Biochemist: The target is a Bacteroidota protein annotated as a nuclear pore complex subunit, possibly just one domain: MEALIIKETNDTPTITFDKENNRFEIKGKSLPENVNSFYEPVLKWLEQYFENPNPKTEFYFNLDYLNTASSKSMLSLLLILESAVTAGHKVEIIWQYLIDDEDMFDVGEEYSQIIKVPFKFESFESED

The starting design is a 94-residue minibinder: QEEEEEERLEELSEEERERAKARQELLRAFDAFDEDLDEEEFQREVDRLARHSRFADDPELLGRFIQFIFRLNGDDPARRERFMEAFEEYLERQ

Folding the sequences together gives this model.
Amino acid sequence: MEALIIKETNDTPTITFDKENNRFEIKGKSLPENVNSFYEPVLKWLEQYFENPNPKTEFYFNLDYLNTASSKSMLSLLLILESAVTAGHKVEIIWQYLIDDEDMFDVGEEYSQIIKVPFKFESFESED
Amino acid sequence: QEEEEEERLEELSEEERERAKARQELLRAFDAFDEDLDEEEFQREVDRLARHSRFADDPELLGRFIQFIFRLNGDDPARRERFMEAFEEYLERQ
Repeated sequence: MEALIIKETNDTPTITFDKENNRFEIKGKSLPENVNSFYEPVLKWLEQYFENPNPKTEFYFNLDYLNTASSKSMLSLLLILESAVTAGHKVEIIWQYLIDDEDMFDVGEEYSQIIKVPFKFESFESED
Repeated sequence: QEEEEEERLEELSEEERERAKARQELLRAFDAFDEDLDEEEFQREVDRLARHSRFADDPELLGRFIQFIFRLNGDDPARRERFMEAFEEYLERQ
């Protein structure tokens, strides 16, 4: 399965979904002008991936910002992960956030109360 | 060729289609609660969500989901409290 690699822009995150190297990460800011156009290939890739997933899949989320429209697409993404867990696949979410970013921690915590996928929370410090 | 692909998609994706439909019904709530709903409109949307399989026997989860939508839509605490009071009234009428 070919990897999905999307480079970040000022308004869109880096996407790195690579089955062969077992790497799954979304990093940066999400406020695309056309949210559906940006996330549609991401969601389709995940649906195809879970037809024959790796033995264990760890998804890393390292978000700086997430607008409302992106939050809807992110919920769609997380529900695909939940469907995979329900189907018996091993999936874990690693929610990474700046230690001082209470808003992004709260976003992850709220998703974790709704989404039936194991969450692990990892804080990190700003390098500046 | 198109018929074979459609038949294959139906067979392989029937469970996926049902899950996608359920996901779309959850996501519809973001648009509905982003509007300035009156009490009757709010109760209708809550009733639709309450019938969703995810919330069928879990009113606490339904409440958390509604709060989640309002927080992500940028609602202030007063609007969130007003809707949660309306949700409590919905539960009392169950």

Where do they meet?

Structural biologist: On a mostly helical target surface, where Leu75, Leu79, Tyr111 and Ile114 form a hydrophobic patch edged by Glu47, Lys72, Glu82 and Glu110. The binder covers it with Leu26, Leu27 and Phe30 from helix 2, and Phe65 and Phe68 from helix 4. All structures and binding outcomes here are computed, not measured. Each mutant is compared with the parent, the best design so far.

Biochemist: If we introduce Phe30Trp, Phe68Ala and Arg71Ala, should the binder improve?

Structural biologist: No, expect a steep decline, with no reliable pose. In the parent, Phe30 lies against target Lys72 and Leu75, Phe68 covers target Glu110, Tyr111 and Ile114, and Arg71 pairs with Glu110. The alanines remove a ring and a charge together, so I can't separate their effects.

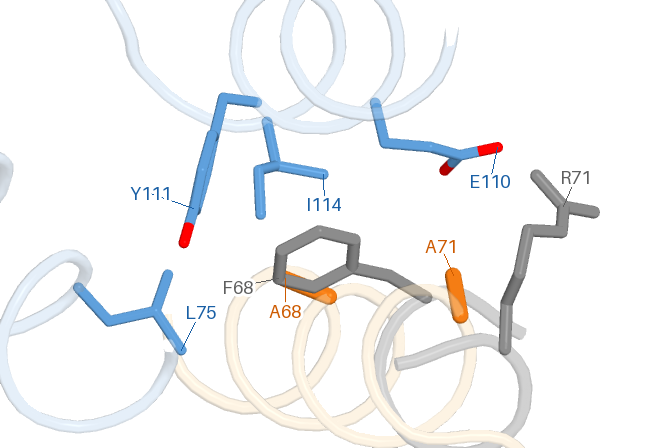
Phe68Ala and Arg71Ala near target Glu110, Tyr111 and Ile114, with old side chains gray, new ones orange and target residues blue. Only one of the repeated predictions is pictured each time, with dashes for its possible hydrogen bonds; the text counts only contacts that most of the models share.

Biochemist: Would it bind better or worse after Arg23Tyr, Asp31Glu and Asn73Lys?

Structural biologist: Much worse, in the prediction. Arg23 forms a salt bridge with target Glu47 and lies along Leu79 and Ile80. Tyrosine cannot supply that charge, a plausible cause. Glu31 keeps the charge that attracts target Lys72, and Asn73 only grazes the target.

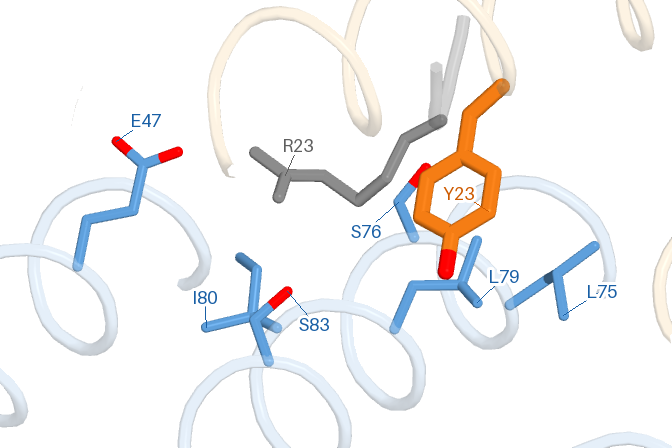
Arg23Tyr near target Glu47, Leu79 and Ile80.

Biochemist: What do Arg19His, Leu26Tyr, Leu27Thr and Leu61Thr do to affinity?

Structural biologist: They sharply lower predicted affinity. Arg19 touches target Ser83, Leu26 rests on target Leu79, and Leu27 on target Lys72, Leu75 and Ser76, while Leu61 is peripheral. Putting hydroxyl groups at 26 and 27 may spoil the hydrophobic packing.

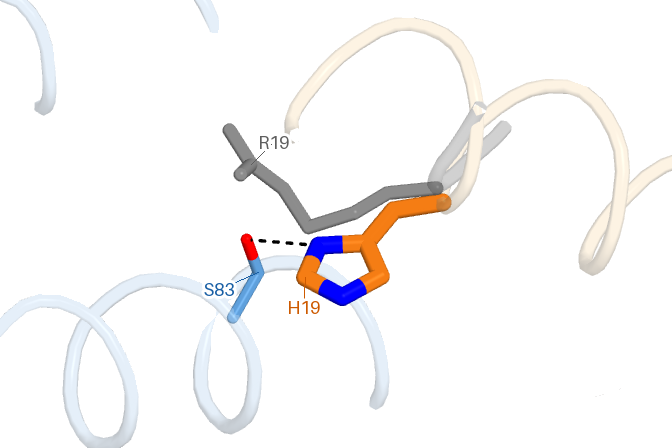
Arg19His beside target Ser83.

Biochemist: What's the verdict on Glu4Lys, Glu10Ala, Glu14Pro and Phe30Trp?

Structural biologist: Favourable: predicted binding improves, and this becomes the parent. Trp30 keeps the contacts with target Lys72 and Leu75, and its larger ring also reaches Ser71. The other three make no lasting contact, but they remove negative charge, and binder Glu16 no longer sits close to target Glu51. Either effect could help.

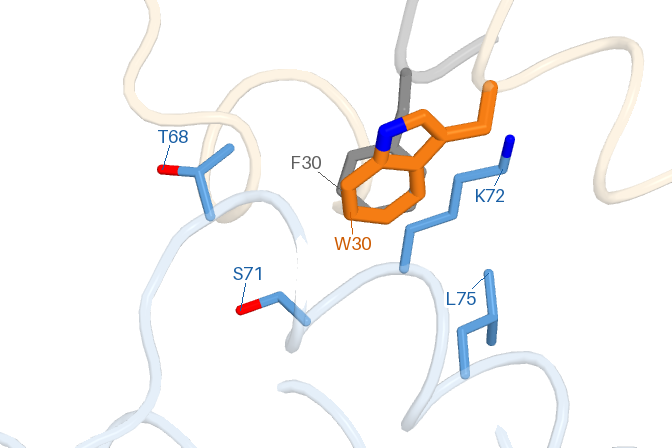
Phe30Trp beside target Ser71, Lys72 and Leu75.

Biochemist: Should Glu60Asn, Gln67Arg and Phe68Ala bring an improvement?

Structural biologist: No, a large decline is expected. Phe68 spans target Leu75, Glu110, Tyr111 and Ile114, far more than alanine can cover. Glu60 and Gln67 have no steady contacts, though that doesn't clear their replacements.

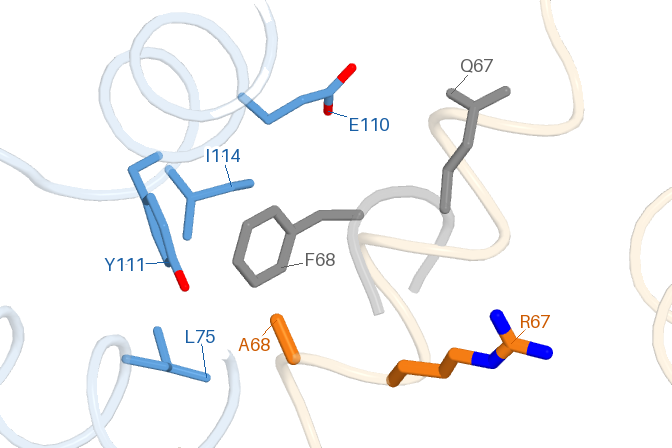
Phe68Ala and Gln67Arg near target Leu75, Glu110, Tyr111 and Ile114.

Biochemist: Is binding better or worse with Arg23Leu, Trp30Gln and Arg64Tyr?

Structural biologist: Far worse, as modelled. Leucine can't reproduce Arg23's salt bridge to target Glu47 or its hydrogen bond to Ser83. Glutamine replaces the broad ring over target Leu75 with a smaller polar group. Both look costly, whereas Arg64 only brushes the target.

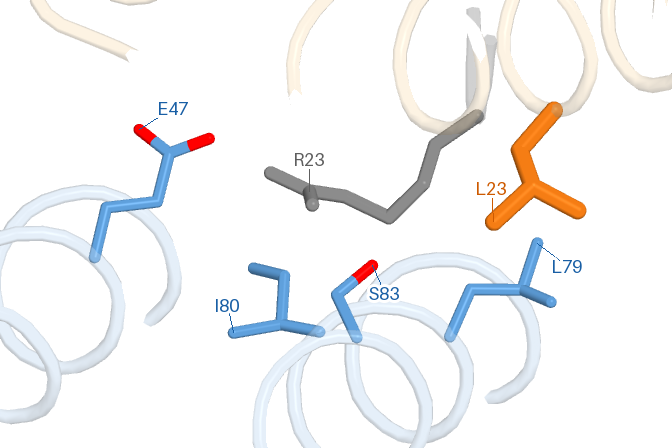
Arg23Leu near target Glu47, Leu79 and Ser83.

Biochemist: Tell me what Leu12Met, Arg23Lys and Leu72Ile do to affinity.

Structural biologist: They leave predicted affinity about unchanged, so the parent stays. Lys23 holds target Leu79 and Ser83 but loses Glu47, suggesting that salt bridge isn't indispensable. Met12 also loses touch with Glu47. Ile72 trades target Tyr111 for Thr68 and Ser71, which may compensate.

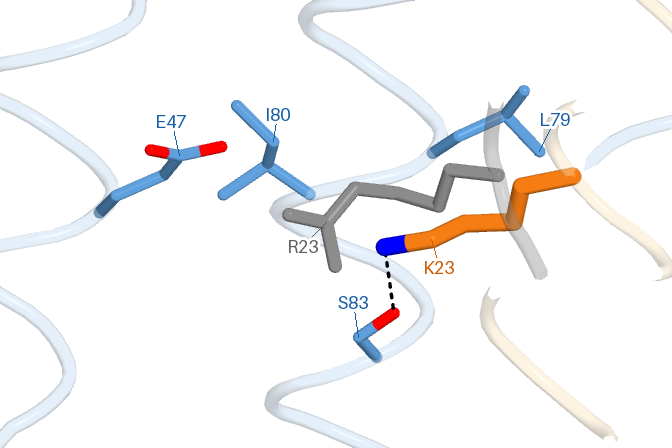
Arg23Lys near target Glu47, Leu79 and Ser83.

Biochemist: And the verdict on Glu11Gln, Leu27Gln and Arg71Glu?

Structural biologist: Unfavourable, with much weaker predicted binding. Glu11 is marginal, but Gln27 puts an amide where leucine meets target Leu75 and Ser76. Arg71Glu turns a salt bridge with target Glu110 into a likely repulsion.

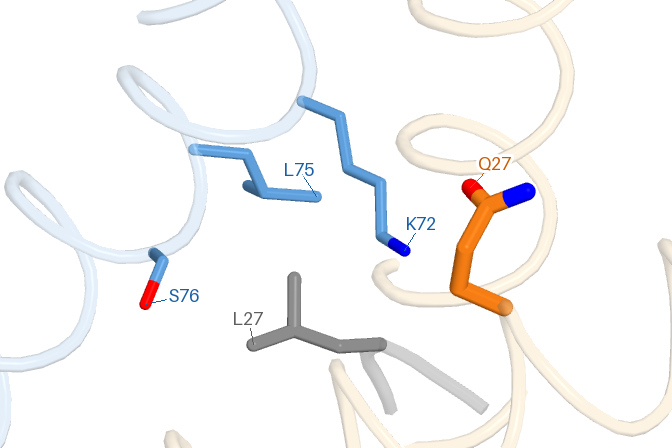
Leu27Gln beside target Lys72, Leu75 and Ser76.

Biochemist: If we introduce Gln1Arg, Arg64Tyr, Arg71Gln and Leu72Gln, should we expect a gain?

Structural biologist: No, expect a large loss. Gln71 lacks the charge to pair with target Glu110, and Gln72 makes the contact with target Tyr111 polar. Tyr64 might also crowd target Gln113 and Ile114. Position 1 has no steady contact.

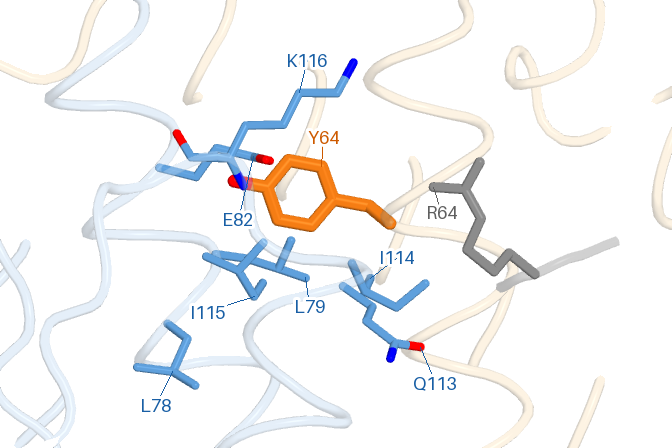
Arg64Tyr near target Gln113 and Ile114.

Biochemist: Better or worse after Leu12Met, Arg64Gly and Phe68Ala?

Structural biologist: Much worse, by prediction. Met12 was tolerated earlier, which points to the other two. Ala68 gives up the ring over target Tyr111 and Ile114, and glycine, being flexible, may destabilise helix 4.

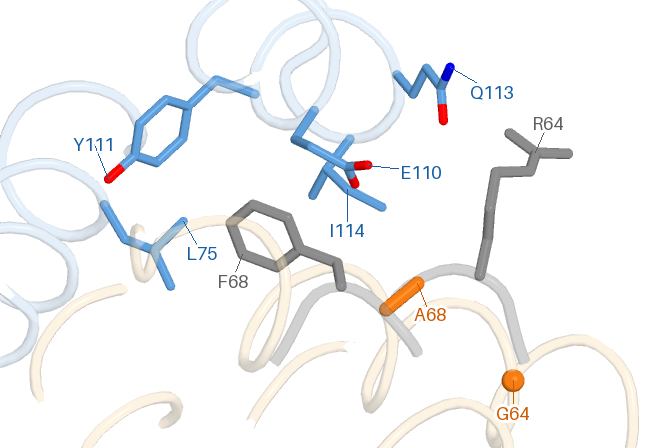
Phe68Ala and Arg64Gly near target Tyr111, Gln113 and Ile114.

Biochemist: What happens to affinity with Asp31Glu, Phe68Ala and Phe83Arg?

Structural biologist: Predicted affinity rises, giving a new parent. Ala68 touches only target Ile114, so the ring is dispensable here, and its removal alone doesn't explain the earlier losses. The longer Glu31 keeps the salt bridge to target Lys72 and now packs against it too. Trp30 gains a hydrogen bond to target Ser71, and Leu72 reaches target Val107. Binder Arg83 makes no steady contact. No single mutation can take the credit.

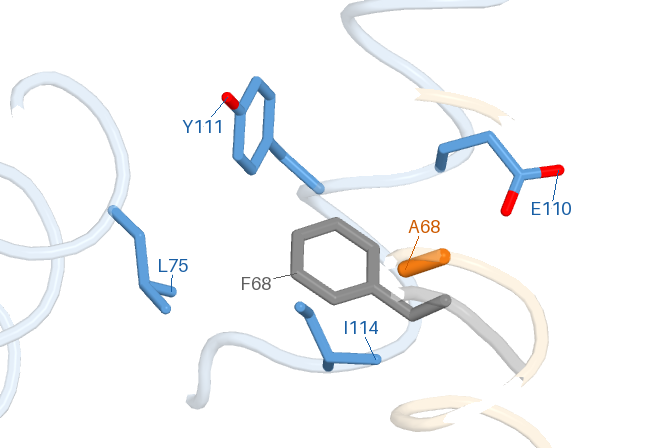
Phe68Ala near target Leu75, Tyr111 and Ile114.

Biochemist: What's the verdict on Lys4Glu, Glu60Asn and Gln67Arg?

Structural biologist: Strongly unfavourable for predicted binding, and the contacts don't explain it. Only Gln67 even grazes the target, at Glu110 and Gln113. Glu60Asn and Gln67Arg have now appeared together in two sharp declines, so I suspect one or both.

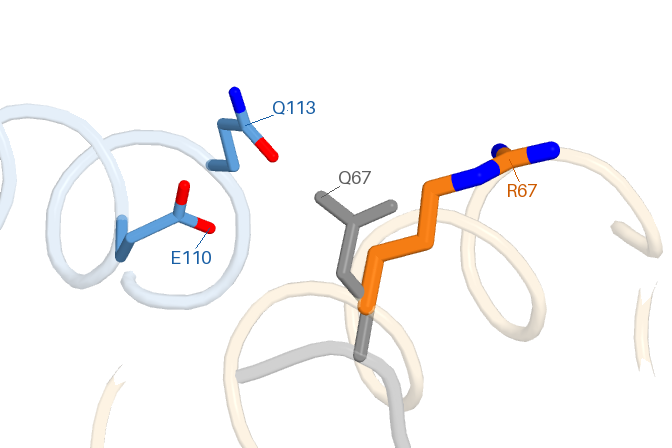
Gln67Arg near target Glu110 and Gln113.

Biochemist: Should we expect improvement from Arg23Ile, Phe33Leu and Ile66Leu?

Structural biologist: No, expect a marked decline. Isoleucine might still meet target Leu79, but its side chain cannot hydrogen-bond to target Ser83 as arginine and lysine do. Positions 33 and 66 lack steady target contacts and might act through the binder's fold.

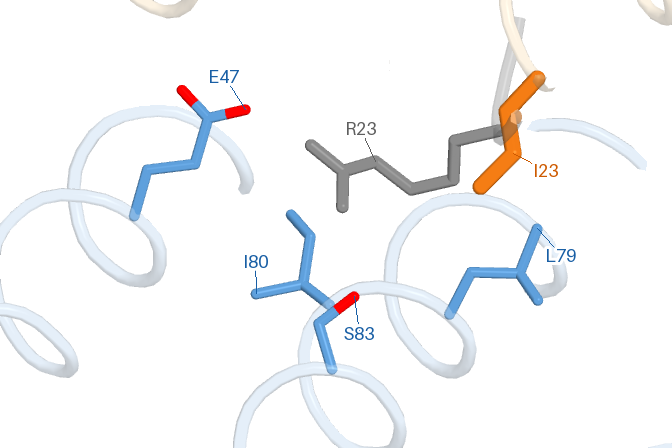
Arg23Ile near target Leu79 and Ser83.

Biochemist: Would the binder bind better or worse after Arg8Met, Trp30Tyr and Phe65Trp?

Structural biologist: Far worse, the prediction says. Met8 forfeits a salt bridge with target Glu47. Tyrosine may not match Trp30's hydrogen bond to target Ser71 or its reach to Ile114, and Trp65 may overfill Phe65's place against target Leu75 and Ile114.

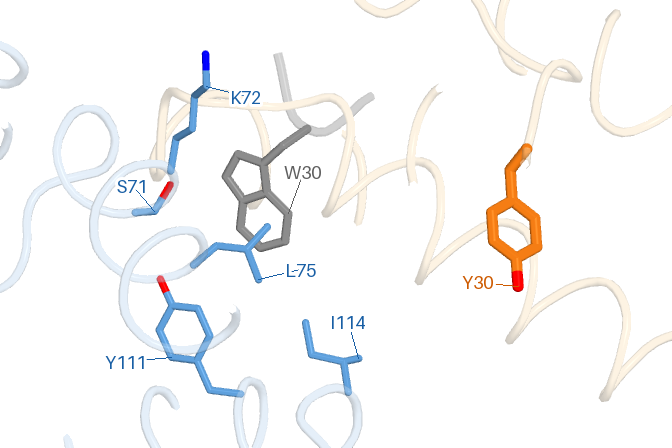
Trp30Tyr near target Ser71, Leu75 and Ile114.

Biochemist: What do Arg23Lys, Leu27Phe and Ala68Leu do to affinity?

Structural biologist: They lower it greatly in the model. Lys23 was tolerated before, so added bulk is my suspect. Phe27 must fit where leucine meets target Lys72, Leu75 and Ser76, and Leu68 where alanine already touches target Ile114.

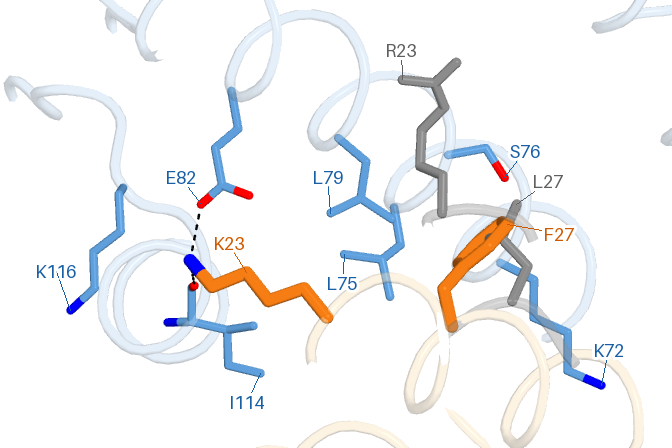
Leu27Phe and Arg23Lys near target Lys72, Leu75, Ser76 and Leu79.

Biochemist: Your verdict on Lys4Glu, Asp34Gly and Ile66Leu?

Structural biologist: Favourable: predicted binding improves, and this is the new parent. The contacts offer no reason. Positions 34 and 66 have no steady target partner before or after, and Glu4 lands near target Glu40, a like charge. Perhaps the binder's own packing changes.

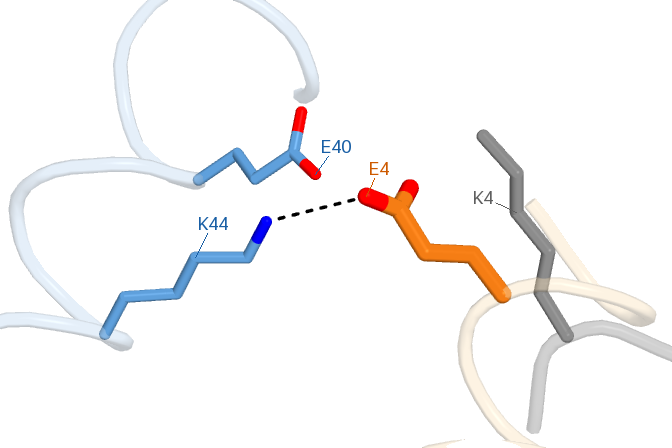
Lys4Glu near target Glu40 and Lys44.

Biochemist: If we introduce Asp38Ser, Gln67Arg and Arg71Ala, should it improve?

Structural biologist: No, a steep decline is expected. Gln67 now hydrogen-bonds to target Glu110, while Arg71 lies against Glu110 and pairs with target Asp106. Arg67 evidently doesn't make up for losing those interactions. Asp38, in a loop, has no steady contact.

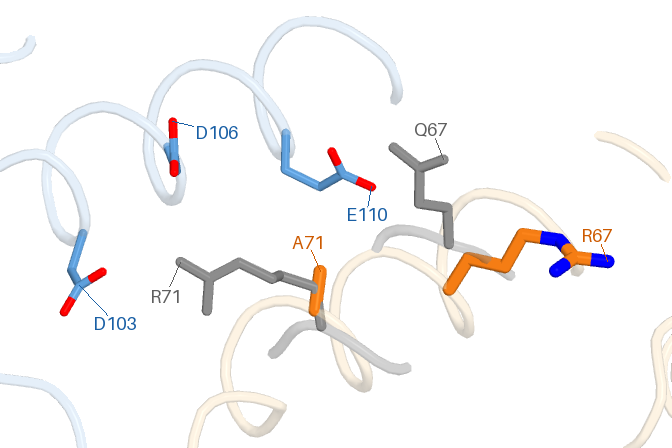
Arg71Ala and Gln67Arg near target Asp106 and Glu110.

Biochemist: Better or worse after Arg64Gln, Gln67Ser and Ala68Trp?

Structural biologist: Much worse, as predicted, although a pose remains. Trp68 covers target Glu110, Tyr111 and Ile114, but Trp30 loses its hydrogen bond to target Ser71 and its contact with Ile114, suggesting the rings compete for space. Gln64 loses arginine's hydrogen bond to the backbone of target Gln113, and Ser67 no longer reaches Glu110.

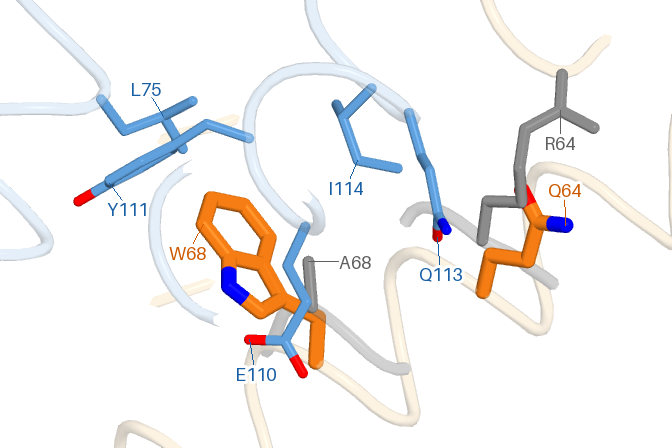
Ala68Trp and Arg64Gln near target Glu110, Tyr111, Gln113 and Ile114.

Biochemist: Which design comes out best?

Structural biologist: The last parent, predicted to be far better than the start, with a confidently modelled interface. It carries Glu10Ala, Glu14Pro, Phe30Trp, Asp31Glu, Asp34Gly, Ile66Leu, Phe68Ala and Phe83Arg: QEEEEEERLAELSPEERERAKARQELLRAWEAFGEDLDEEEFQREVDRLARHSRFADDPELLGRFLQAIFRLNGDDPARRERRMEAFEEYLERQ

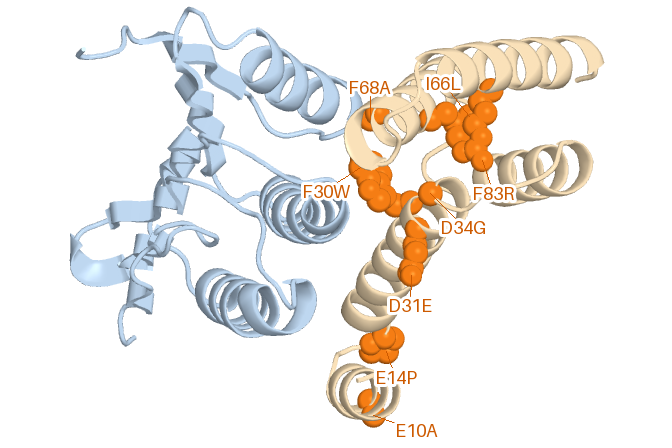
The final complex, target pale blue and binder pale orange, with side chains that differ from the start as orange spheres.

Biochemist: So what does this target want?

Structural biologist: The predictions favour a closely fitted hydrophobic centre. Binder Leu26, Leu27 and Phe65 cover target Leu79, Leu75 and Ile114, and Leu72 meets target Val107 and Tyr111. Tryptophan at 30 both packs and hydrogen-bonds to target Ser71, and alanine at 68 may leave it room.

Around that, they favour complementary polar groups: a long basic side chain at 23 for target Leu79 and Ser83, an acid at 31 for target Lys72, and Gln67 for target Glu110. Arginines at 8, 54, 64 and 71 engage target Glu47, Glu82, Gln113 and Asp106, respectively.

Since mutations always come in groups, the cautions are inferences. The predictions disfavour polar or aromatic replacements at 27, extra bulk at 65, enlarging Ala68, arginine at 67, and removing the positive charge at 23 or 71.